# Designing a nanobody against a NIPSNAP domain protein

This site asks a binder to cover greasy surface without stranding the polar groups mixed into it. Aromatic and aliphatic side chains lie among charges and amides, spread over helices and strands, so a close fit must also supply hydrogen-bond partners.

The target is a NIPSNAP domain-containing protein from Hydrogenophaga sp., and the binder is a 121-residue nanobody. Every structure and outcome here is computed, and none is measured.

Target sequence: MIAFVRVAGVKPGKTGAALAFAKEMATYFKETQKRELEVLLPIGGAVQRVAWSARYNDLTELESVMNKLTSDPKYWELVNSASDNFIPGSFHDAIWKTV

Starting nanobody: QVQLQESGGGLVQAGGSLRLSCAASGRLGSNLPVGWYRQAPGKERELVATIPSAGPTSYADSVRGRFTIARDNAKNTVYLQMNSLNPEDTAVYYCNALEFDRFFGPIESYWGQGTQVTVSS

This is the structural model for those sequences.
């Protein structure tokens, strides 16, 4: 199994809007890809961030899902509607293998 | 960091054609998902066409059958071929790229400065 995690920095005053977007993305994933996308908030360490986490069987499945998302105009509108909530260049992605 | 430069706009008579270009530069500019948006005076920006890294293109109903989006990966450029133009297509056209690692999806969204298209009757 592959674990995907994305973390994004949130602009001051935008935490509520960023969390609303994160939840909307999770709903979109569940509806379109039948996939759970967990939304995470920091409870320690660096704050002013939101994270998303999902599981995939392998890298081929992950790539297939991403290609489907970028082919969907609703995904483009969702991403672009929320871009002002996040600090430019603050997105950090990690990929892990489960044991 | 991705930088986008649109070109190919201008004045054209109704029924005419134009080809817009969106050239991407920077360390991660190759093969990104690209969308063309347009914004007419006094109107909201609307998405007119998309081309993913892999998979089908998409078009707004108002341009379907008239506009074609295509990619030239060797030149790191995306084109929007606009045929059968009418005055309602008059707008500033922007290219938009979604930066992502192929494993994780879009990380950031980048915009060009825009190119004016004016269709006279």
């Amino acid at each position: 199994m592959i674990a995907f995690v994305r973390v994004a920095g949130v602009k001051p005053g935008k935490t509520g809007a960023a969390l609303a977007f994160a939840k909307e993305m999770a709903t979109y994933f569940k509806e379109t890809q039948k996939r759970e996308l967990e939304v995470l908030l920091p409870i320690g360490g660096a704050v002013q961030r939101v994270a998303w986490s999902a599981r995939y069987n392998d890298l081929t499945e992950l790539e297939s899902v991403m290609n489907k998302l970028t082919s969907d105009p609703k995904y483009w509108e969702l991403v672009n509607s929320a871009s002002d909530n996040f600090i430019p260049g603050s997105f950090h992605d990690a990929i892990w293998k489960t044991v | 960091q991705v930088q986008l430069q649109e070109s190919g706009g201008g004045l054209v008579q109704a029924g005419g054609s134009l080809r817009l270009s969106c050239a991407a530069s920077g360390r991660l500019g190759s093969n990104l998902p690209v969308g063309w948006y347009r914004q007419a005076p006094g109107k909201e920006r609307e998405l007119v066409a998309t081309i993913p890294s892999a998979g089908p293109t998409s078009y707004a109903d108002s341009v379907r059958g008239r506009f074609t989006i295509a990619r030239d990966n060797a030149k790191n450029t995306v084109y929007l071929q606009m045929n059968s133009l009418n005055p309602e297509d008059t707008a500033v056209y922007y290219c938009n790229a979604l930066e992502f690692d192929r494993f994780f999806g879009p990380i950031e969204s980048y915009w060009g400065q825009g190119t004016q298209v004016t269709v006279s009757s």

Numbering runs sequentially along each chain, not by an antibody scheme. Replaced residues always belong to the binder, and the residues they touch belong to the target. Each trial modifies the working design, the best so far.

## Trial 1: V34→M, S58→L, G105→R and I107→L

V34 in CDR1 grazes W76, and S58 in CDR2 grazes S71 and P73. In CDR3, the G105 backbone hydrogen-bonds to R6, and I107 rests on F91. The variant scores below the starting design, which stays. No reliable pose emerges, so the responsible change cannot be traced.

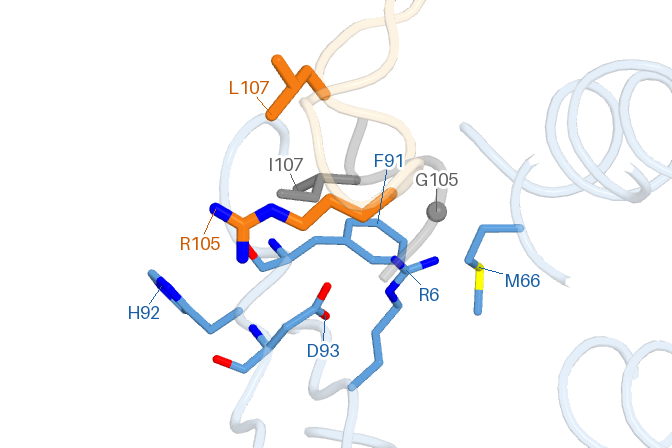
G105→R and I107→L near target R6, F91 and D93, with old side chains gray, new ones orange and target residues blue. Here and below, any dashes link polar atoms that lie close in one sampled model; the text goes by what most predictions agree on, which may be fewer bonds.

## Trial 2: L98→N and G105→R

L98 in CDR3 lies against W76, while G105 makes its backbone bond to R6. The pair is predicted to weaken binding and is dropped. The model cannot place this binder confidently, though lost hydrophobic cover on W76 is one possible cost.

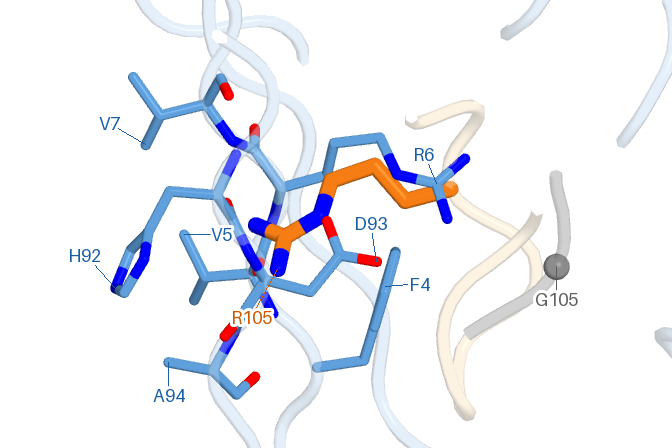
G105→R, laid onto the earlier pose, near target R6, H92 and D93.

## Trial 3: T50→N and E108→D

T50 in CDR2 touches W76. E108 in CDR3 lies on P88 and hydrogen-bonds to the G89 backbone. This variant is predicted to bind more weakly, so the start remains the working design. Its pose is uncertain, but asparagine lacks threonine's methyl group, and aspartate may be too short to reach G89.

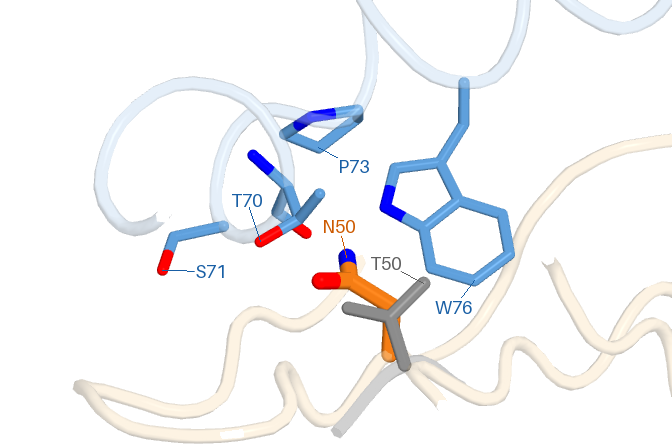
T50→N near target T70, P73 and W76.

## Trial 4: L98→N, F104→G, G105→R and S109→W

All these positions lie in CDR3. L98 covers W76, the backbones of F104 and G105 bond to R6, and S109 hydrogen-bonds to N80. The combination scores above the start and becomes the working design.

The pose shifts. N98 bonds to N80, and the G104 backbone to R6 and Y75. R105 stretches along F91, H92 and D93, bonding to the F91 backbone. W109 retains a bond to N80 and adds packing against S83 and F91. Binder L47, T50 and S58 pick up target E77, while some earlier contacts with T70, P73 and G89 disappear.

Because L98→N and G105→R lose ground by themselves in trial 2, the difference lies in adding F104→G, S109→W or both. Glycine may let the loop settle differently while tryptophan anchors it.

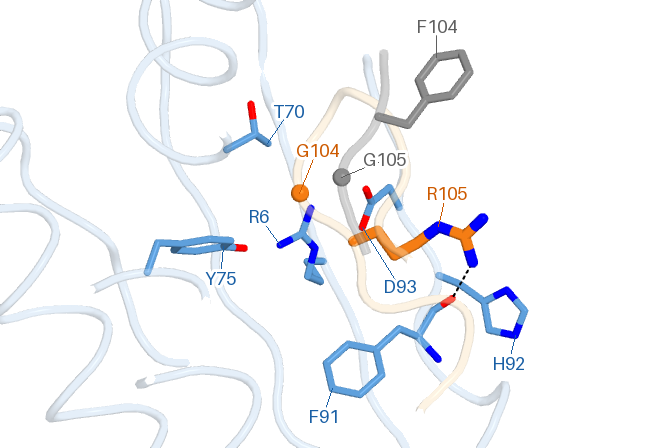
F104→G and G105→R, with the old binder laid onto the new pose, near target R6, Y75 and F91.

## Trial 5: A54→L

A54 in CDR2 only brushes S71. With leucine, predicted binding is essentially unchanged, and the replacement is not kept. L54 finds no lasting partner, although binder F100 gains contact with Y75. The position probably sits too far out for added bulk to help.

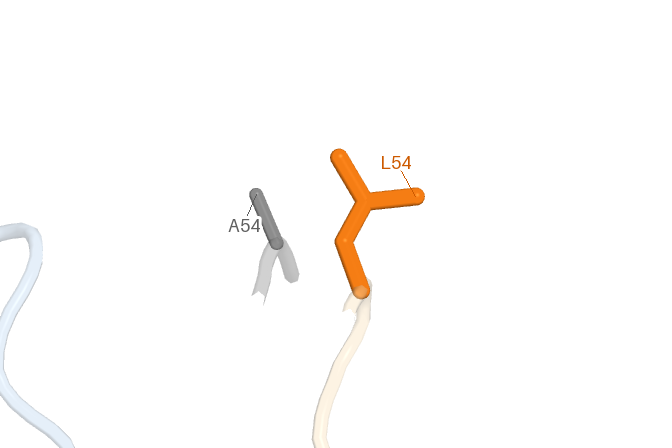
A54→L, with no target residue close enough to be drawn.

## Trial 6: T50→R and R105→Y

T50 sits against W76 and E77, while R105 spans F91 to D93 and bonds to the F91 backbone. The variant scores far below the working design and is discarded. With no dependable pose, explanations are tentative: arginine may crowd position 50, and tyrosine cannot reproduce arginine's flexible reach and charge at 105.

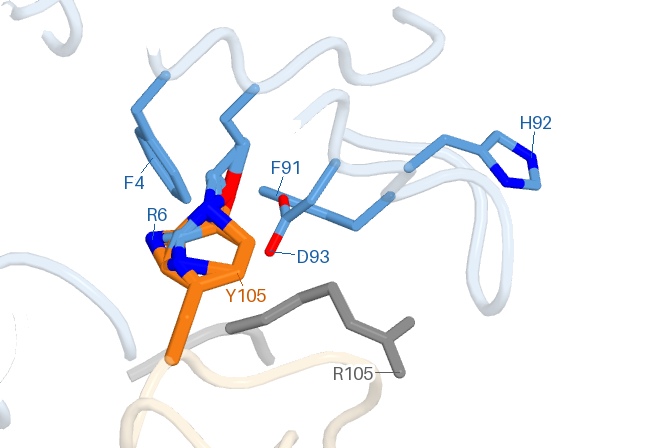
R105→Y near target R6, F91, H92 and D93.

## Trial 7: P52→V

P52 in CDR2 contacts P73. Valine is predicted to strengthen binding greatly and is carried forward.

V52 meets S71, P73 and W76. Binder T50 and P56 also settle onto P73, and T50 exchanges packing against E77 for a hydrogen bond, while binder F103 loses contact with F4. This lone replacement earns the credit. A small branched side chain, free of proline's backbone constraint, probably seats CDR2 better on the helix.

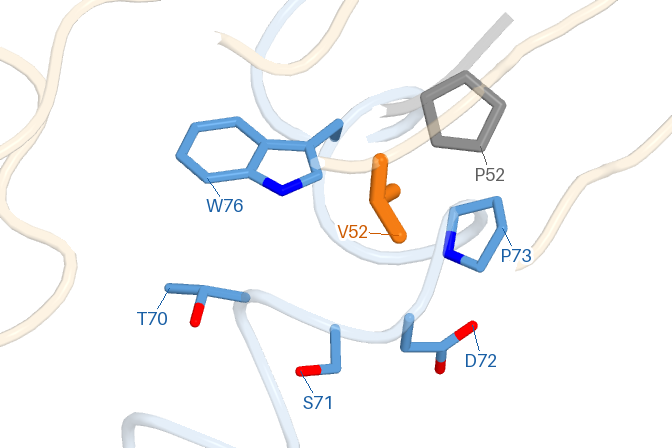
P52→V near target S71, P73 and W76.

## Trial 8: D101→T and R102→I

In CDR3, D101 lies near the like-charged D93, and R102 skims E63 and M66. The pair is predicted to bind much more weakly and is set aside.

T101 has no steady contact, I102 merely brushes R6 and D93, and binder F103 regains F4. Losing a positive charge near E63 may outweigh any relief of repulsion, or adjacent β-branched residues may distort the loop.

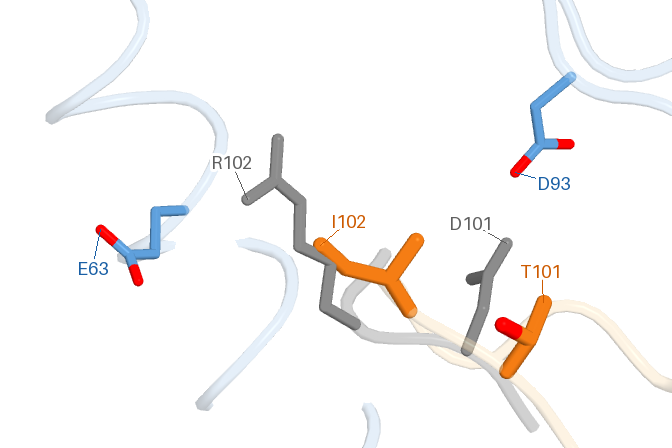
R102→I and D101→T near target E63 and D93.

## Trial 9: F100→I and W109→F

F100 in CDR3 covers T70 and W76. W109 fits against V79, N80, S83 and F91 and hydrogen-bonds to N80. Predicted binding weakens sharply, and neither replacement is kept.

I100 keeps the same partners, but F109 loses N80, plausibly because it lacks the indole NH. The bonds from binder T50 and S58 to E77 and from G104 to Y75 also vanish, suggesting a wider loosening that either change could cause.

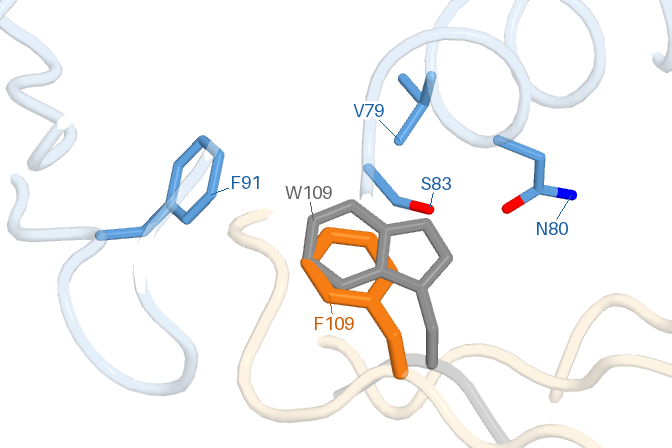
W109→F near target V79, N80, S83 and F91.

## Trial 10: P56→A and F100→Y

P56 in CDR2 rests on P73, and F100 on T70 and W76. This variant is predicted to bind more tightly and takes over as the working design.

Both new residues keep those partners, and binder T50 regains packing against E77. The contacts explain little. Alanine may relax CDR2, or tyrosine's hydroxyl may suit a partly exposed position.

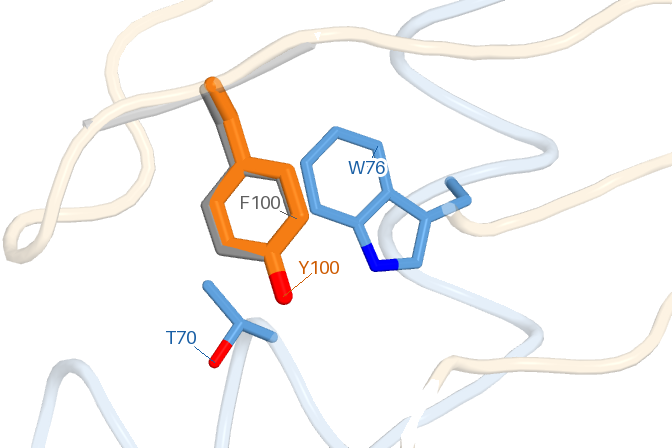
F100→Y near target T70 and W76.

## Trial 11: S58→K, Y100→F, G104→L and W109→F

S58 touches P73 and bonds to E77, and Y100 covers T70 and W76. The G104 backbone bonds to Y75, and W109 bridges the V79–S83 stretch and F91. The result scores far below the working design, which stands.

No trustworthy pose is found. Several hydrogen-bonding groups are removed or altered at once, and leucine may not fit where glycine does.

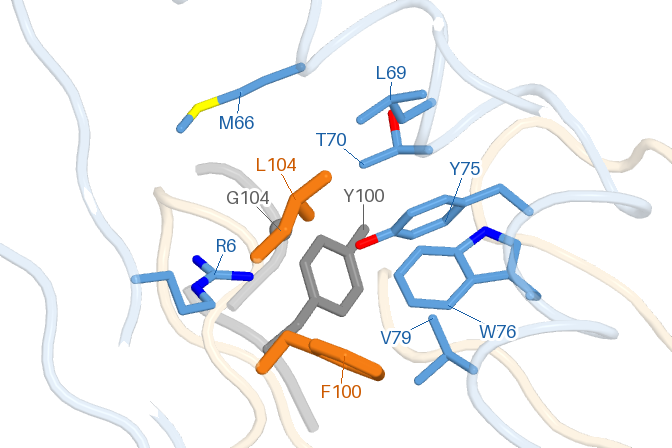
G104→L and Y100→F near target R6, T70, Y75 and W76.

## Trial 12: A56→D and Y100→F

A56 lies against P73, and Y100 against T70 and W76. These replacements are predicted to weaken binding greatly and are dropped.

D56 still touches P73, while F100 keeps W76 but loses T70, and binder F103 picks up F4. A carboxylate against nonpolar proline may be costly to desolvate. The missing hydroxyl could also matter, and the effects cannot be separated.

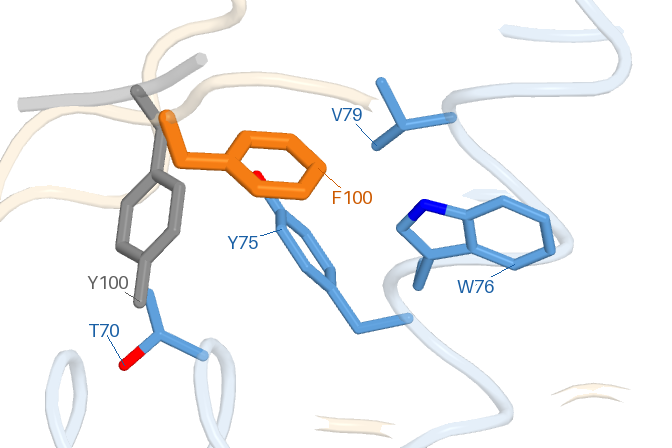
Y100→F near target T70, Y75 and W76.

## Trial 13: V34→M and D101→E

V34 has no steady target contact, and D101 remains near the negative D93. The variant scores above the working design, and both replacements are adopted.

Neither new residue contacts the target steadily, but the close approach of like charges is gone. Binder F103 gains F4, R105 gains R6, and W109 bonds to the V79 backbone. Glutamate may carry its charge clear of D93, or methionine may adjust the nanobody's internal packing. Trial 8 cautions that removing the repulsion does not guarantee a gain.

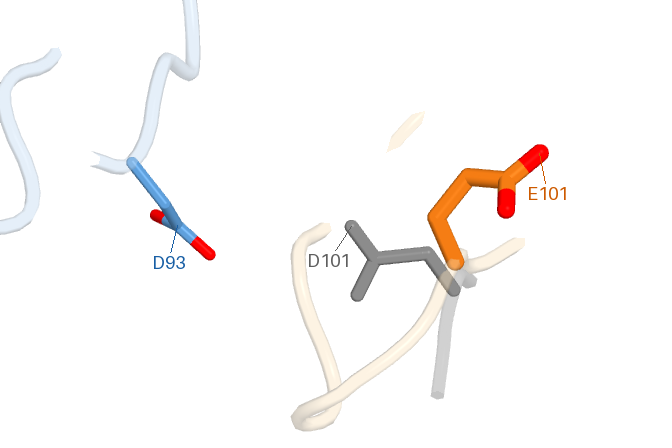
D101→E near target D93.

## Trial 14: N98→H and Y100→L

N98 touches W76 and bonds to N80, while Y100 covers T70 and W76. Much weaker binding is predicted, so the working design is unchanged.

H98 preserves both of asparagine's interactions, whereas L100 has no lasting contact. That points toward the lost aromatic ring, though histidine's bulk may contribute.

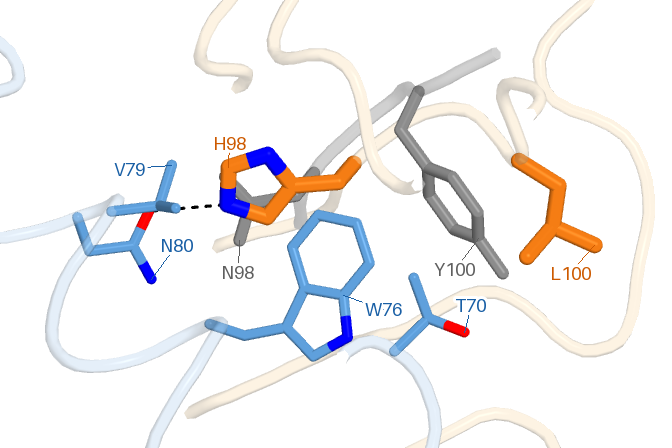
N98→H and Y100→L near target T70, W76 and N80.

## Trial 15: Y100→L and R102→N

Y100 rests on T70 and W76, and R102 now forms a salt bridge with E63. The pair scores far below the working design and is not retained.

L100 reaches only W76, and N102 just grazes R6 and D93. New contacts appear, including a salt bridge from binder R105 to D93, but apparently cannot offset the lost E63 pairing and reduced helix coverage.

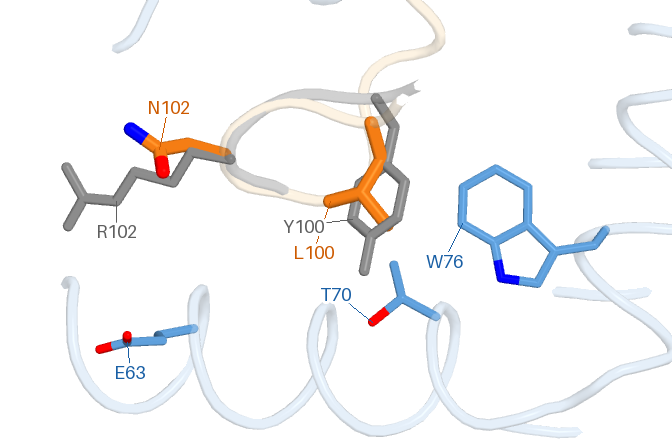
Y100→L and R102→N near target E63, T70 and W76.

## Trial 16: G104→K and P106→T

The G104 backbone bonds to Y75, and P106 in CDR3 sits on F91. This variant is predicted to bind far more weakly and is discarded.

K104 barely reaches D93, and T106 only skims F91 and D93. Binder Y100 and I107 gain contacts, but F103 loses F4, L62 and its backbone bond to R6. Glycine and proline probably shape the turn that positions F103.

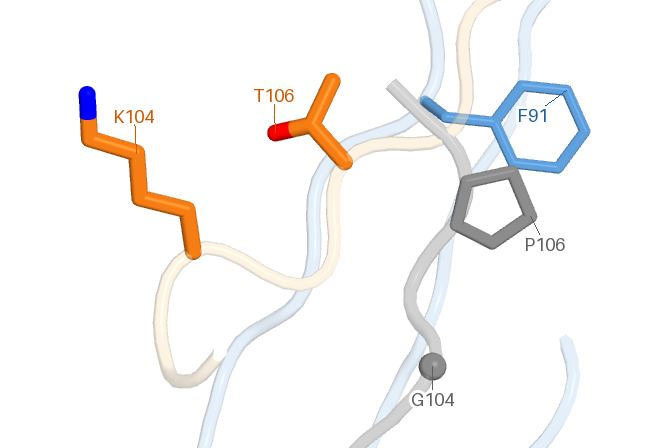
P106→T and G104→K, with the old binder laid onto the new pose, near target F91.

## Trial 17: N96→S and F103→N

In CDR3, N96 hydrogen-bonds to N80. F103 nestles among F4, L62, E63, M66 and I95, with its backbone bonded to R6. The replacements are predicted to weaken binding and are not kept.

S96 hardly reaches N80, and binder W109 loses its bond there too, although E108 gains P88. N103 retains F4, M66 and the R6 bond but gives up the rest. The smaller side chains seem to underfill both sites.

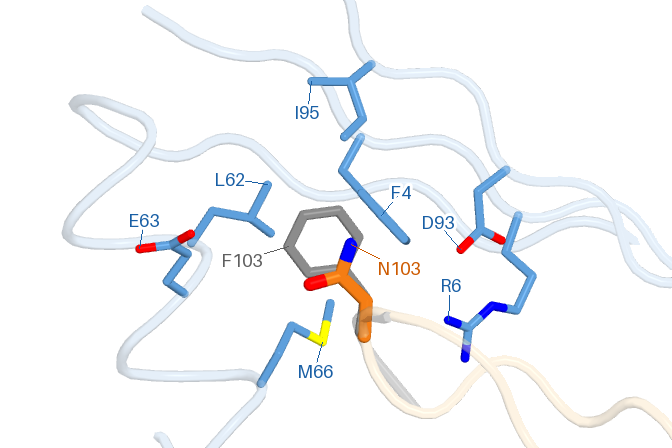
F103→N near target F4, R6, L62, M66 and I95.

## The resulting design

The best design comes from trial 13 and carries V34→M, P52→V, P56→A, L98→N, F100→Y, D101→E, F104→G, G105→R and S109→W. It scores far above the start, and its predicted interface is confident.

Final nanobody: QVQLQESGGGLVQAGGSLRLSCAASGRLGSNLPMGWYRQAPGKERELVATIVSAGATSYADSVRGRFTIARDNAKNTVYLQMNSLNPEDTAVYYCNANEYERFGRPIEWYWGQGTQVTVSS

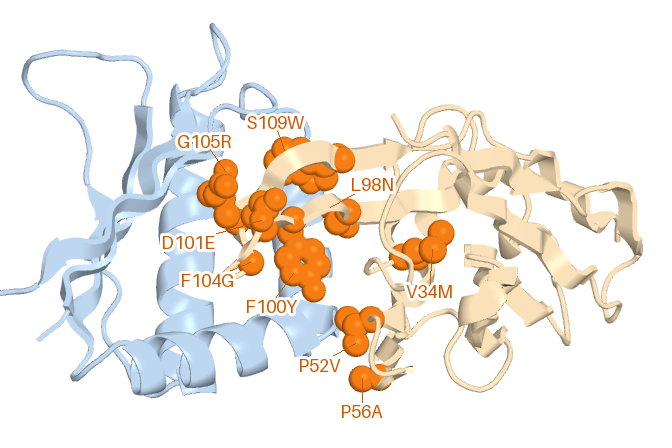
The whole final complex, with the target pale blue, the binder pale orange and side chains that differ from the start as orange spheres.

## What this target wants

On the helix bearing target P73 and E77, the predictions favor compact CDR2 side chains: valine at binder 52, the only gain isolated to one replacement, alanine at 56, and the hydroxyls of T50 and S58 for E77. Target T70 and W76 suit an aromatic ring at binder 100, with tyrosine in the best design. Target N80 takes hydrogen bonds from binder Y37, N96, N98 and W109, whose indole also reaches F91.

Toward the strands, the predictions favor binder F103 in the hydrophobic patch around target F4, L62, M66 and I95, with R102 paired to E63. Binder G104 and P106 appear to shape the loop that lays R105 along target F91 to D93. That arginine appears in a gain only once G104 and W109 accompany it.

The predictions discourage a side chain in place of G104, phenylalanine for W109, aliphatic residues at 100, loss of the charge at 102, and charges at 50, 56 or 58. These warnings all come from combined replacements, so they remain inferences about individual positions.